Tuning a nanobody against a Paenibacillus kinase

The target is a kinase from Paenibacillus, or possibly a single domain of it. The binding site spans several strands and their neighboring loops, mixing charged side chains with hydrophobic patches.

Target sequence: MNDTFEVGSLVMAEYKTGIYTGEVVEHSPSGKLAVKILAVVKHPTQGDLHHPMDPDVPFFHQRRALAYQEIALMPRHTIKPFSGSVQDYRASLEKSLQAEMNKLRQTVQWAERSLQELEQLQKDYAVLK

Starting nanobody: QVQLVESGGGVVQPGRSLRLSCAASGFTFRLYEMGWYRQAPGKQRELVASIYSSGDYTNYADSVKGRFTISRDNSKNTMYLQMNSLKPEDTAVYYCATDNWADSDDVEYWGQGTQVTVSS

Co-folded model of the target and the binder:
């Protein structure tokens, strides 16, 4: 209905869990906005988004970040105005990828420590009987 | 008017190959991620393969990895599914669809489907 994002506007938009800065280049007949990608704010999440944290799914989706100047159709409700400076694409891609990898490494570390405690408890519980 | 028209289905023996095509019209095909879905009798529809709008990255269900290849030709508004080493378990109606999996289950456009039957 009312378009607050005219062609040429800088936006921040979400696409399949990734977050990007970009420029609106076209309004689609379907009501989506065509956005040209300028930088990666958050690298997309891997796997089946309907079964988060589940490694045993029939379709484990590999999701690359959208490329520099790639045009993607973004649902309007995922789009926000952006008024800051646009980061260098390559630097933003590396930073966002590292952040996602570090988050996952930290989760793995936590899970390994938690499992070690449970394995000890398993031994402890076996003595109770 | 948006149309997705599948072709290339048929009846084949196990171990044979089929190539499905999906001809698209009425929308800006090159901007859409696309996917092939299938539905076997009595089962839920499942995503089989997906492809980015540029064609540079593809994803596959574990059940078809190494046997199926998705591709697209944006100059012809066409998507393909090459199905090698077919098994009876691949028997299903195959649908092409726009893969609009942002943060919802809504597929924006569906084809009518083409039947693939693999029988010994």
């Amino acid at each position: 209905m009312n378009d607050t994002f005219e062609v040429g506007s800088l936006v921040m938009a979400e696409y399949k869990t990734g977050i990007y800065t970009g420029e609106v280049v076209e309004h689609s007949p379907s009501g989506k906005l065509a956005v040209k990608i300028l930088a990666v704010v958050k690298h997309p999440t891997q796997g089946d988004l309907h079964h988060p944290m589940d490694p045993d799914v029939p379709f484990f989706h590999q999701r690359r970040a959208l490329a520099y100047q790639e045009i993607a159709l973004m649902p309007r409700h995922t789009i926000k105005p952006f008024s800051g400076s646009v980061q260098d694409y390559r630097a933003s891609l590396e930073k966002s990828l590292q952040a996602e990898m570090n988050k996952l490494r930290q989760t793995v570390q936590w899970a390994e420590r938690s499992l070690q405690e449970l394995e000890q408890l398993q031994k402890d519980y076996a003595v109770l009987k | 008017q948006v149309q997705l028209v599948e072709s290339g289905g048929g009846v084949v023996q196990p171990g044979r190959s089929l190539r499905l095509s999906c001809a698209a019209s009425g929308f800006t095909f090159r901007l859409y991620e696309m996917g092939w879905y299938r539905q076997a009798p009595g089962k839920q529809r499942e995503l089989v393969a997906s492809i980015y709008s540029s064609g540079d990255y593809t994803n596959y269900a574990d059940s078809v990895k190494g046997r199926f290849t998705i591709s697209r030709d944006n100059s012809k508004n066409t998507m393909y599914l090459q199905m090698n080493s077919l098994k009876p378990e691949d028997t299903a109606v195959y649908y092409c669809a726009t893969d609009n999996w942002a943060d919802s289950d809504d597929v924006e456009y569906w084809g009518q489907g083409t039947q693939v039957t693999v029988s010994s």

Every structure and binding effect here comes from computational prediction, and none has been measured. Residues are numbered sequentially along each chain, without an antibody numbering scheme. Each variant makes a few swaps in the template, meaning the best design so far.

We begin with E33R+S50A. In the binder's CDR1 loop, E33 hydrogen-bonds to target Y15 and forms a salt bridge with target K16, while S50 in CDR2 grazes target F59 and H61. Next to the template, this variant is predicted to bind far worse. It finds no reliable placement, plausibly because arginine brings a positive charge up against the lysine.

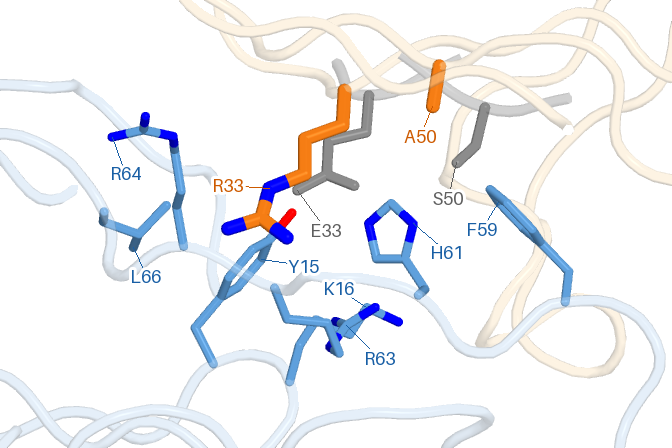
E33R+S50A near target Y15, K16, F59 and H61, with old side chains in gray, new ones in orange and target residues in blue. Dashes in these pictures mark polar contacts in a single prediction; the description keeps to bonds found in a majority of the models.

E33D+N100P+E108R shortens that same acid and alters CDR3, where N100 brushes target K32 and E108 forms a salt bridge with it. The variant is modelled as a far worse binder than the template. Its position is uncertain, so the cause is a guess: arginine may repel target K32, or proline may distort the loop.

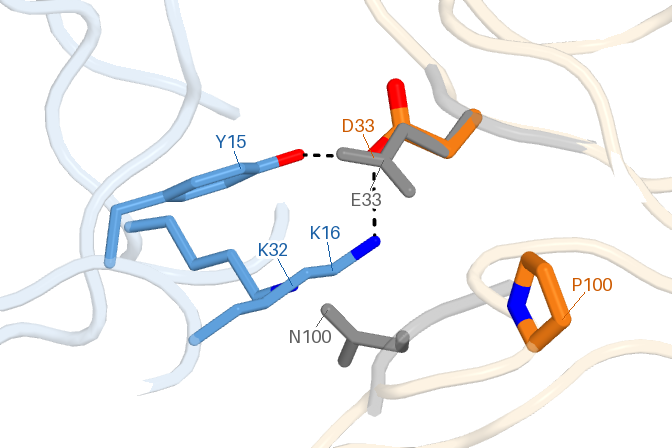
E33D and N100P with target Y15, K16 and K32.

S50E+E108L replaces the serine near target F59 and H61, along with the acid paired with target K32. Introducing these swaps sharply lowers predicted affinity. No convincing complex forms, perhaps because a salt bridge is lost while a larger, charged residue crowds position 50.

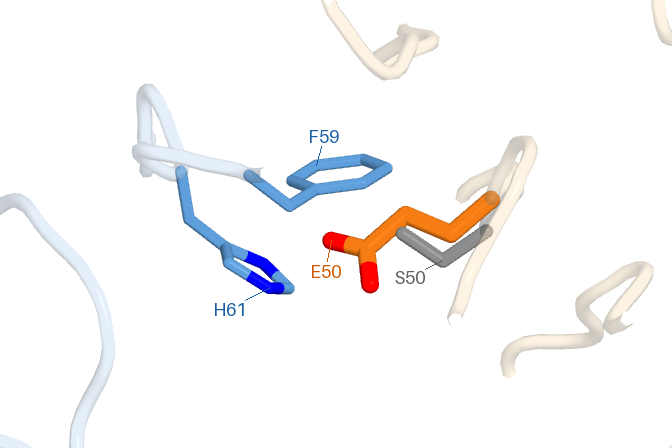
S50E beside target F59 and H61.

W101T+A102E+E108Y stays within CDR3. W101 rests against target K16, A102 skims target K16 and L49, and E108 pairs with target K32. The prediction flags a large affinity loss. The binding geometry is unresolved, though giving up both the tryptophan's broad surface and the charge pair could explain it.

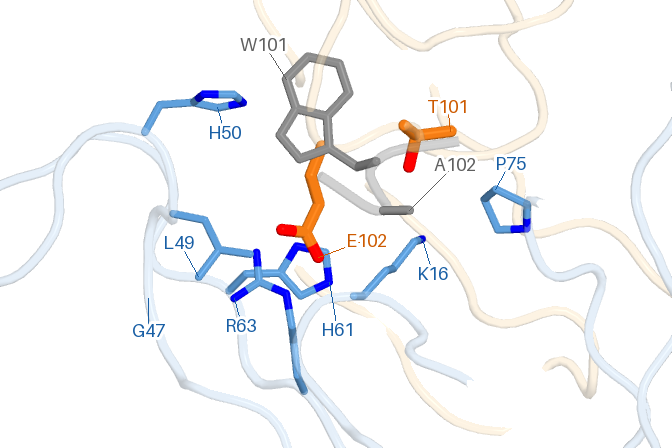
W101T and A102E laid onto the earlier design's pose, near target K16, L49 and R63.

In E33L+Y52H+N100Y, the outgoing residues are E33, the partner of target Y15 and K16; Y52, which lies against target R64 and hydrogen-bonds to its backbone; and N100, at the edge of target K32. The combination is expected to impair binding severely. No dependable arrangement emerges, and one likely factor is that leucine cannot make the acid's polar contacts.

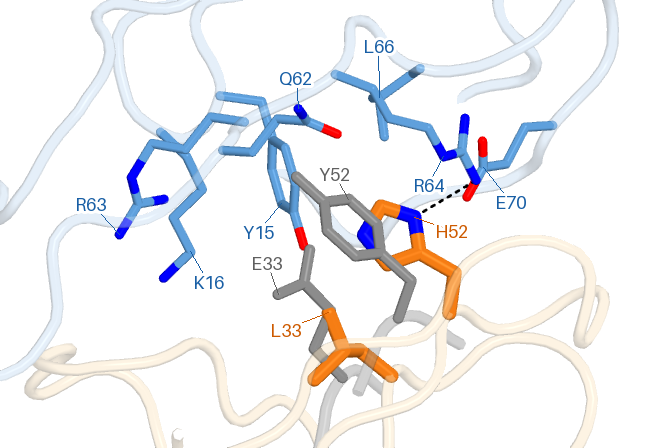
E33L and Y52H with target Y15, K16 and R64.

S50F+W101L enlarges the serine beside target F59 and H61 and trims the tryptophan lying on target K16. This variant is a weaker predicted binder than the template. Binder F50 now presses on target H61, but binder N59 loses its hydrogen bond to that histidine, and L101 only skims target K16 and R63. The new ring may not repay the lost tryptophan packing.

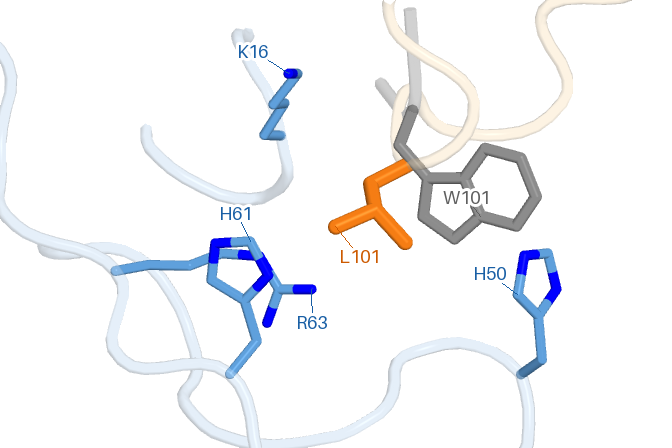
W101L among target K16, H50, H61 and R63.

D56G+N100S removes a CDR2 salt bridge to target R64 and changes the asparagine near target K32. Compared with the template, modelled binding is far worse. G56 makes no lasting contact, and S100 grazes target K16 and H61. Binder R30 gains a salt bridge to target E26, but other contacts vanish, including the backbone hydrogen bond from binder D62 to target P58. D56 may help hold the whole nanobody in place.

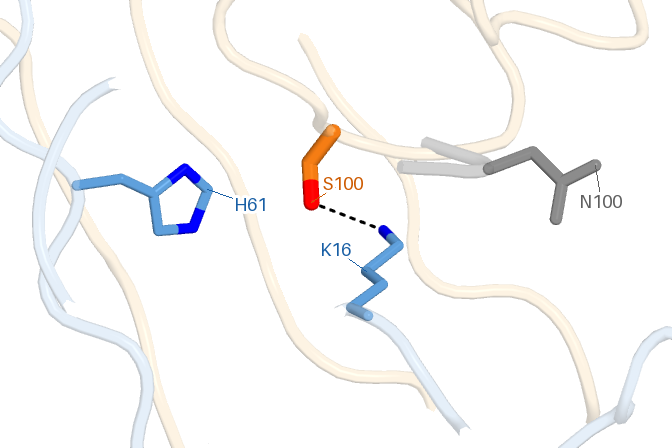
N100S near target K16 and H61, with the old binder laid onto the new pose.

Y32S+E33D+D105T changes a tyrosine resting on target L73, the acid engaging target Y15 and K16, and a CDR3 aspartate hydrogen-bonded to target H50. These swaps raise predicted affinity, and the variant becomes the template. D33 keeps the hydrogen bond and salt bridge, while S32 has no steady partner and T105 scarcely reaches target H50. These contacts do not explain the gain. They do suggest that E33D alone was not what sank E33D+N100P+E108R.

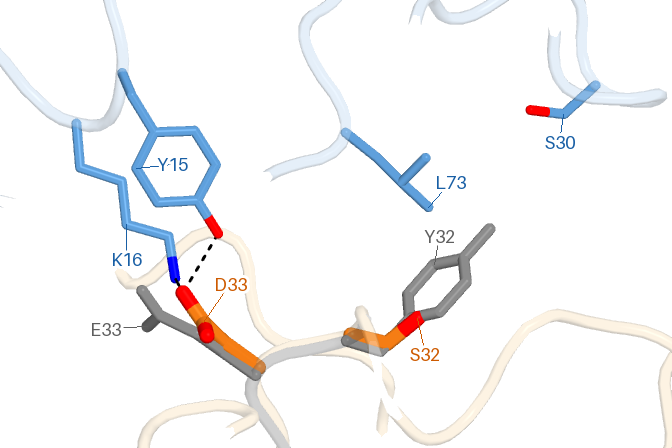
Y32S and E33D with target Y15, K16 and L73.

On this template comes D33A+N59H+D99L. D33 holds target Y15 and K16, and the backbone of D99 in CDR3 also bonds to that lysine. N59 nestles against target F59, H61 and Q62, hydrogen-bonding to the glutamine's backbone. The variant is computed to be a far worse binder. It has no trustworthy placement, and removing two acids near target K16 is a plausible cause.

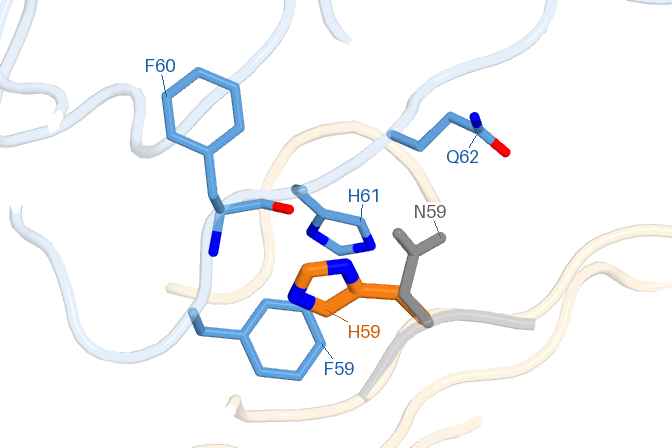
N59H laid onto the earlier design's pose, beside target F59, F60, H61 and Q62.

S32G+D99T alters a serine with no steady contact and the aspartate whose backbone bonds to target K16. The prediction points to a steep affinity loss. With no reliable complex to inspect, contacts offer little explanation, though both swaps could change loop shape.

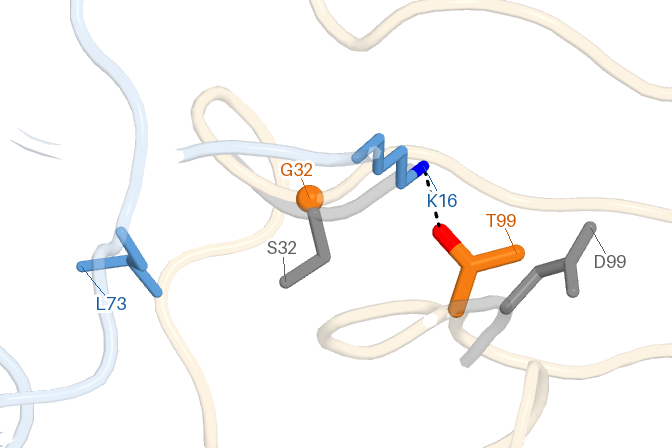
S32G and D99T with target K16 and L73.

L31F+S54E+A102L touches all three CDRs. L31 lies on target I71 and L73, S54 hydrogen-bonds to target R64, and A102 now brushes target D48 and H50. The result is a much weaker predicted binder than the template. The nanobody shifts, with F31 keeping the same partners and L102 meeting target K16. E54 ends up against target E70, so repulsion between the acids probably contributes.

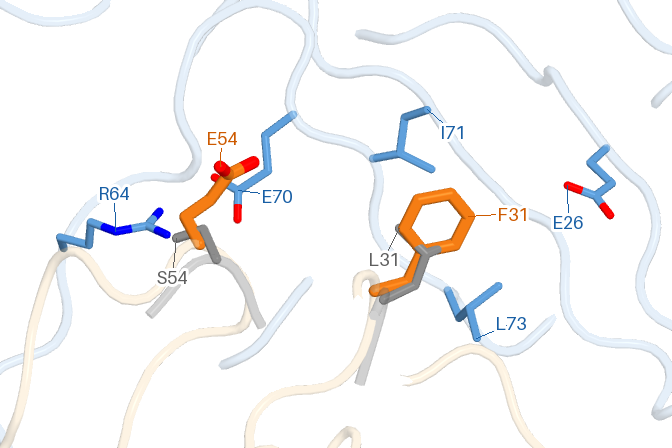
L31F and S54E with target R64, E70, I71 and L73.

S54R+Y57L replaces the serine bonded to target R64 and a CDR2 tyrosine lying across target Q62 and R64. The pair is expected to improve binding, and it is carried forward into the template. R54 lies against target E70 and forms a salt bridge, while L57 keeps the tyrosine's partners. The new charge pair is the likeliest reason, although neither swap is tested alone.

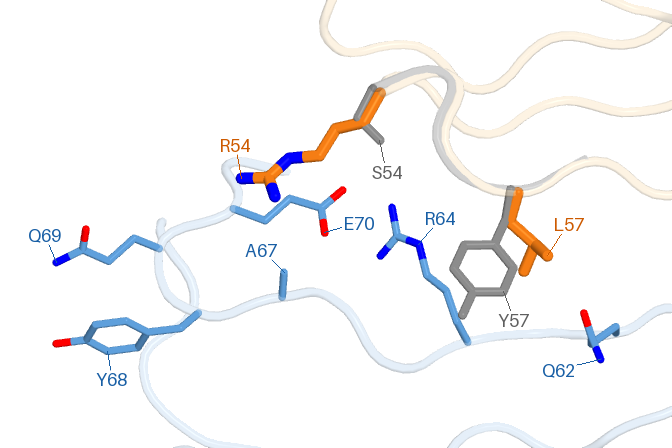
S54R+Y57L with target Q62, R64 and E70.

D33M+R54H+W101L changes the acid at target Y15 and K16, the arginine at target E70, and the tryptophan, which now leans on target R63. Against the template, predicted binding is far worse. No clear binding mode appears, plausibly because both salt bridges and a large packing surface go at once.

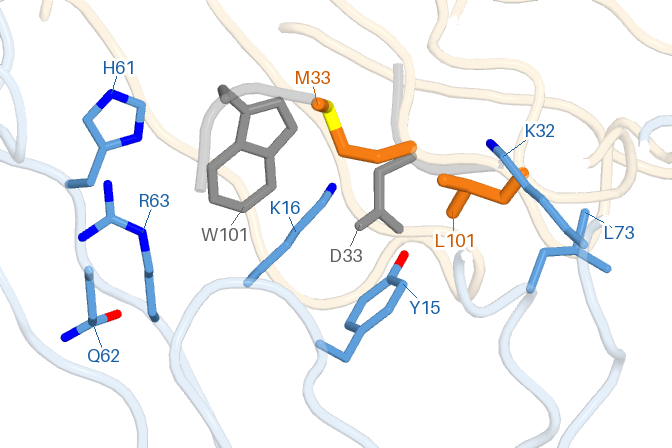
D33M and W101L laid onto the earlier design's pose, near target Y15, K16 and R63.

R54L+L57F exchanges the arginine paired with target E70 and the leucine on target Q62 and R64. The variant is modelled as a worse binder than the template. Both new side chains keep those neighbors, but the salt bridge is gone, which probably matters. Binder D56 also stops packing against target R64, while binder D106 gains a hydrogen bond to target H50.

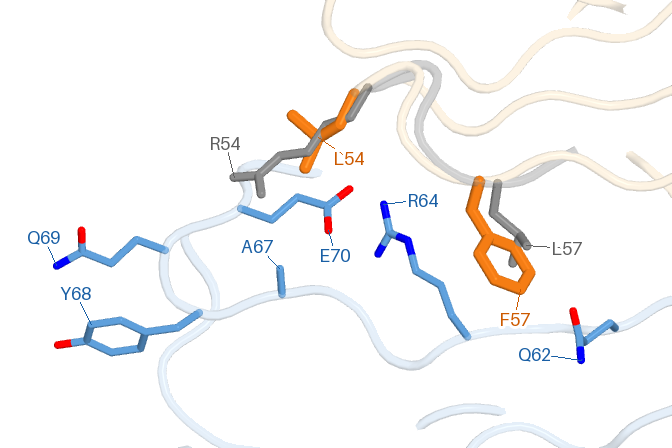
R54L+L57F with target Q62, R64 and E70.

N59Q+E108D lengthens the amide against target F59, H61 and Q62 and shortens the acid paired with target K32. These swaps greatly lower predicted affinity. Q59 keeps its backbone hydrogen bond but leaves target H61, and D108 loses contact, though binder D106 picks up target K32. The bond from binder D62 to target P58 also disappears. Side-chain length seems to matter at one or both positions.

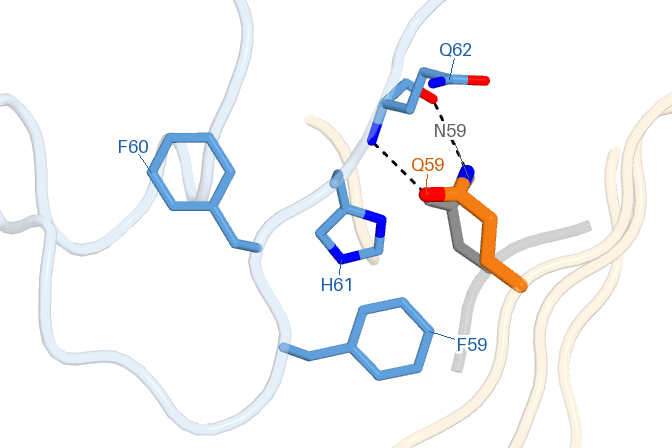
N59Q beside target F59, F60, H61 and Q62.

The best design overall carries Y32S+E33D+S54R+Y57L+D105T. It has a confidently modelled interface and is predicted to bind far better than the starting nanobody.

Final sequence: QVQLVESGGGVVQPGRSLRLSCAASGFTFRLSDMGWYRQAPGKQRELVASIYSRGDLTNYADSVKGRFTISRDNSKNTMYLQMNSLKPEDTAVYYCATDNWADSTDVEYWGQGTQVTVSS

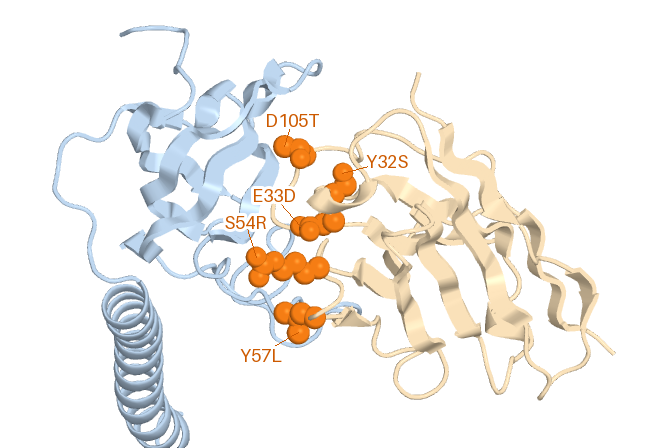
The final complex, with the target in pale blue, the binder in pale orange and side chains that differ from the start as orange spheres.

For this target, the predictions favor matched charges: an acid at binder position 33 for target Y15 and K16, arginine at 54 for target E70, aspartate at 56 for target R64, and glutamate at 108 for target K32. Packing surrounds these pairs, with binder L31 on target I71 and L73, binder Y52 and L57 along target R64, and binder W101 on target R63. The target loop from P58 to Q62 is held by binder N59 and framework residues L47, A61 and D62.

Because the swaps come in groups, lessons about single positions remain inferences. Still, the predictions favor keeping those acids and the tryptophan, and avoiding an acid opposite target E70 or a bulky residue at binder position 50. They also argue for preserving side-chain length at binder positions 59 and 108, where even a conservative pair of swaps is computed to be costly.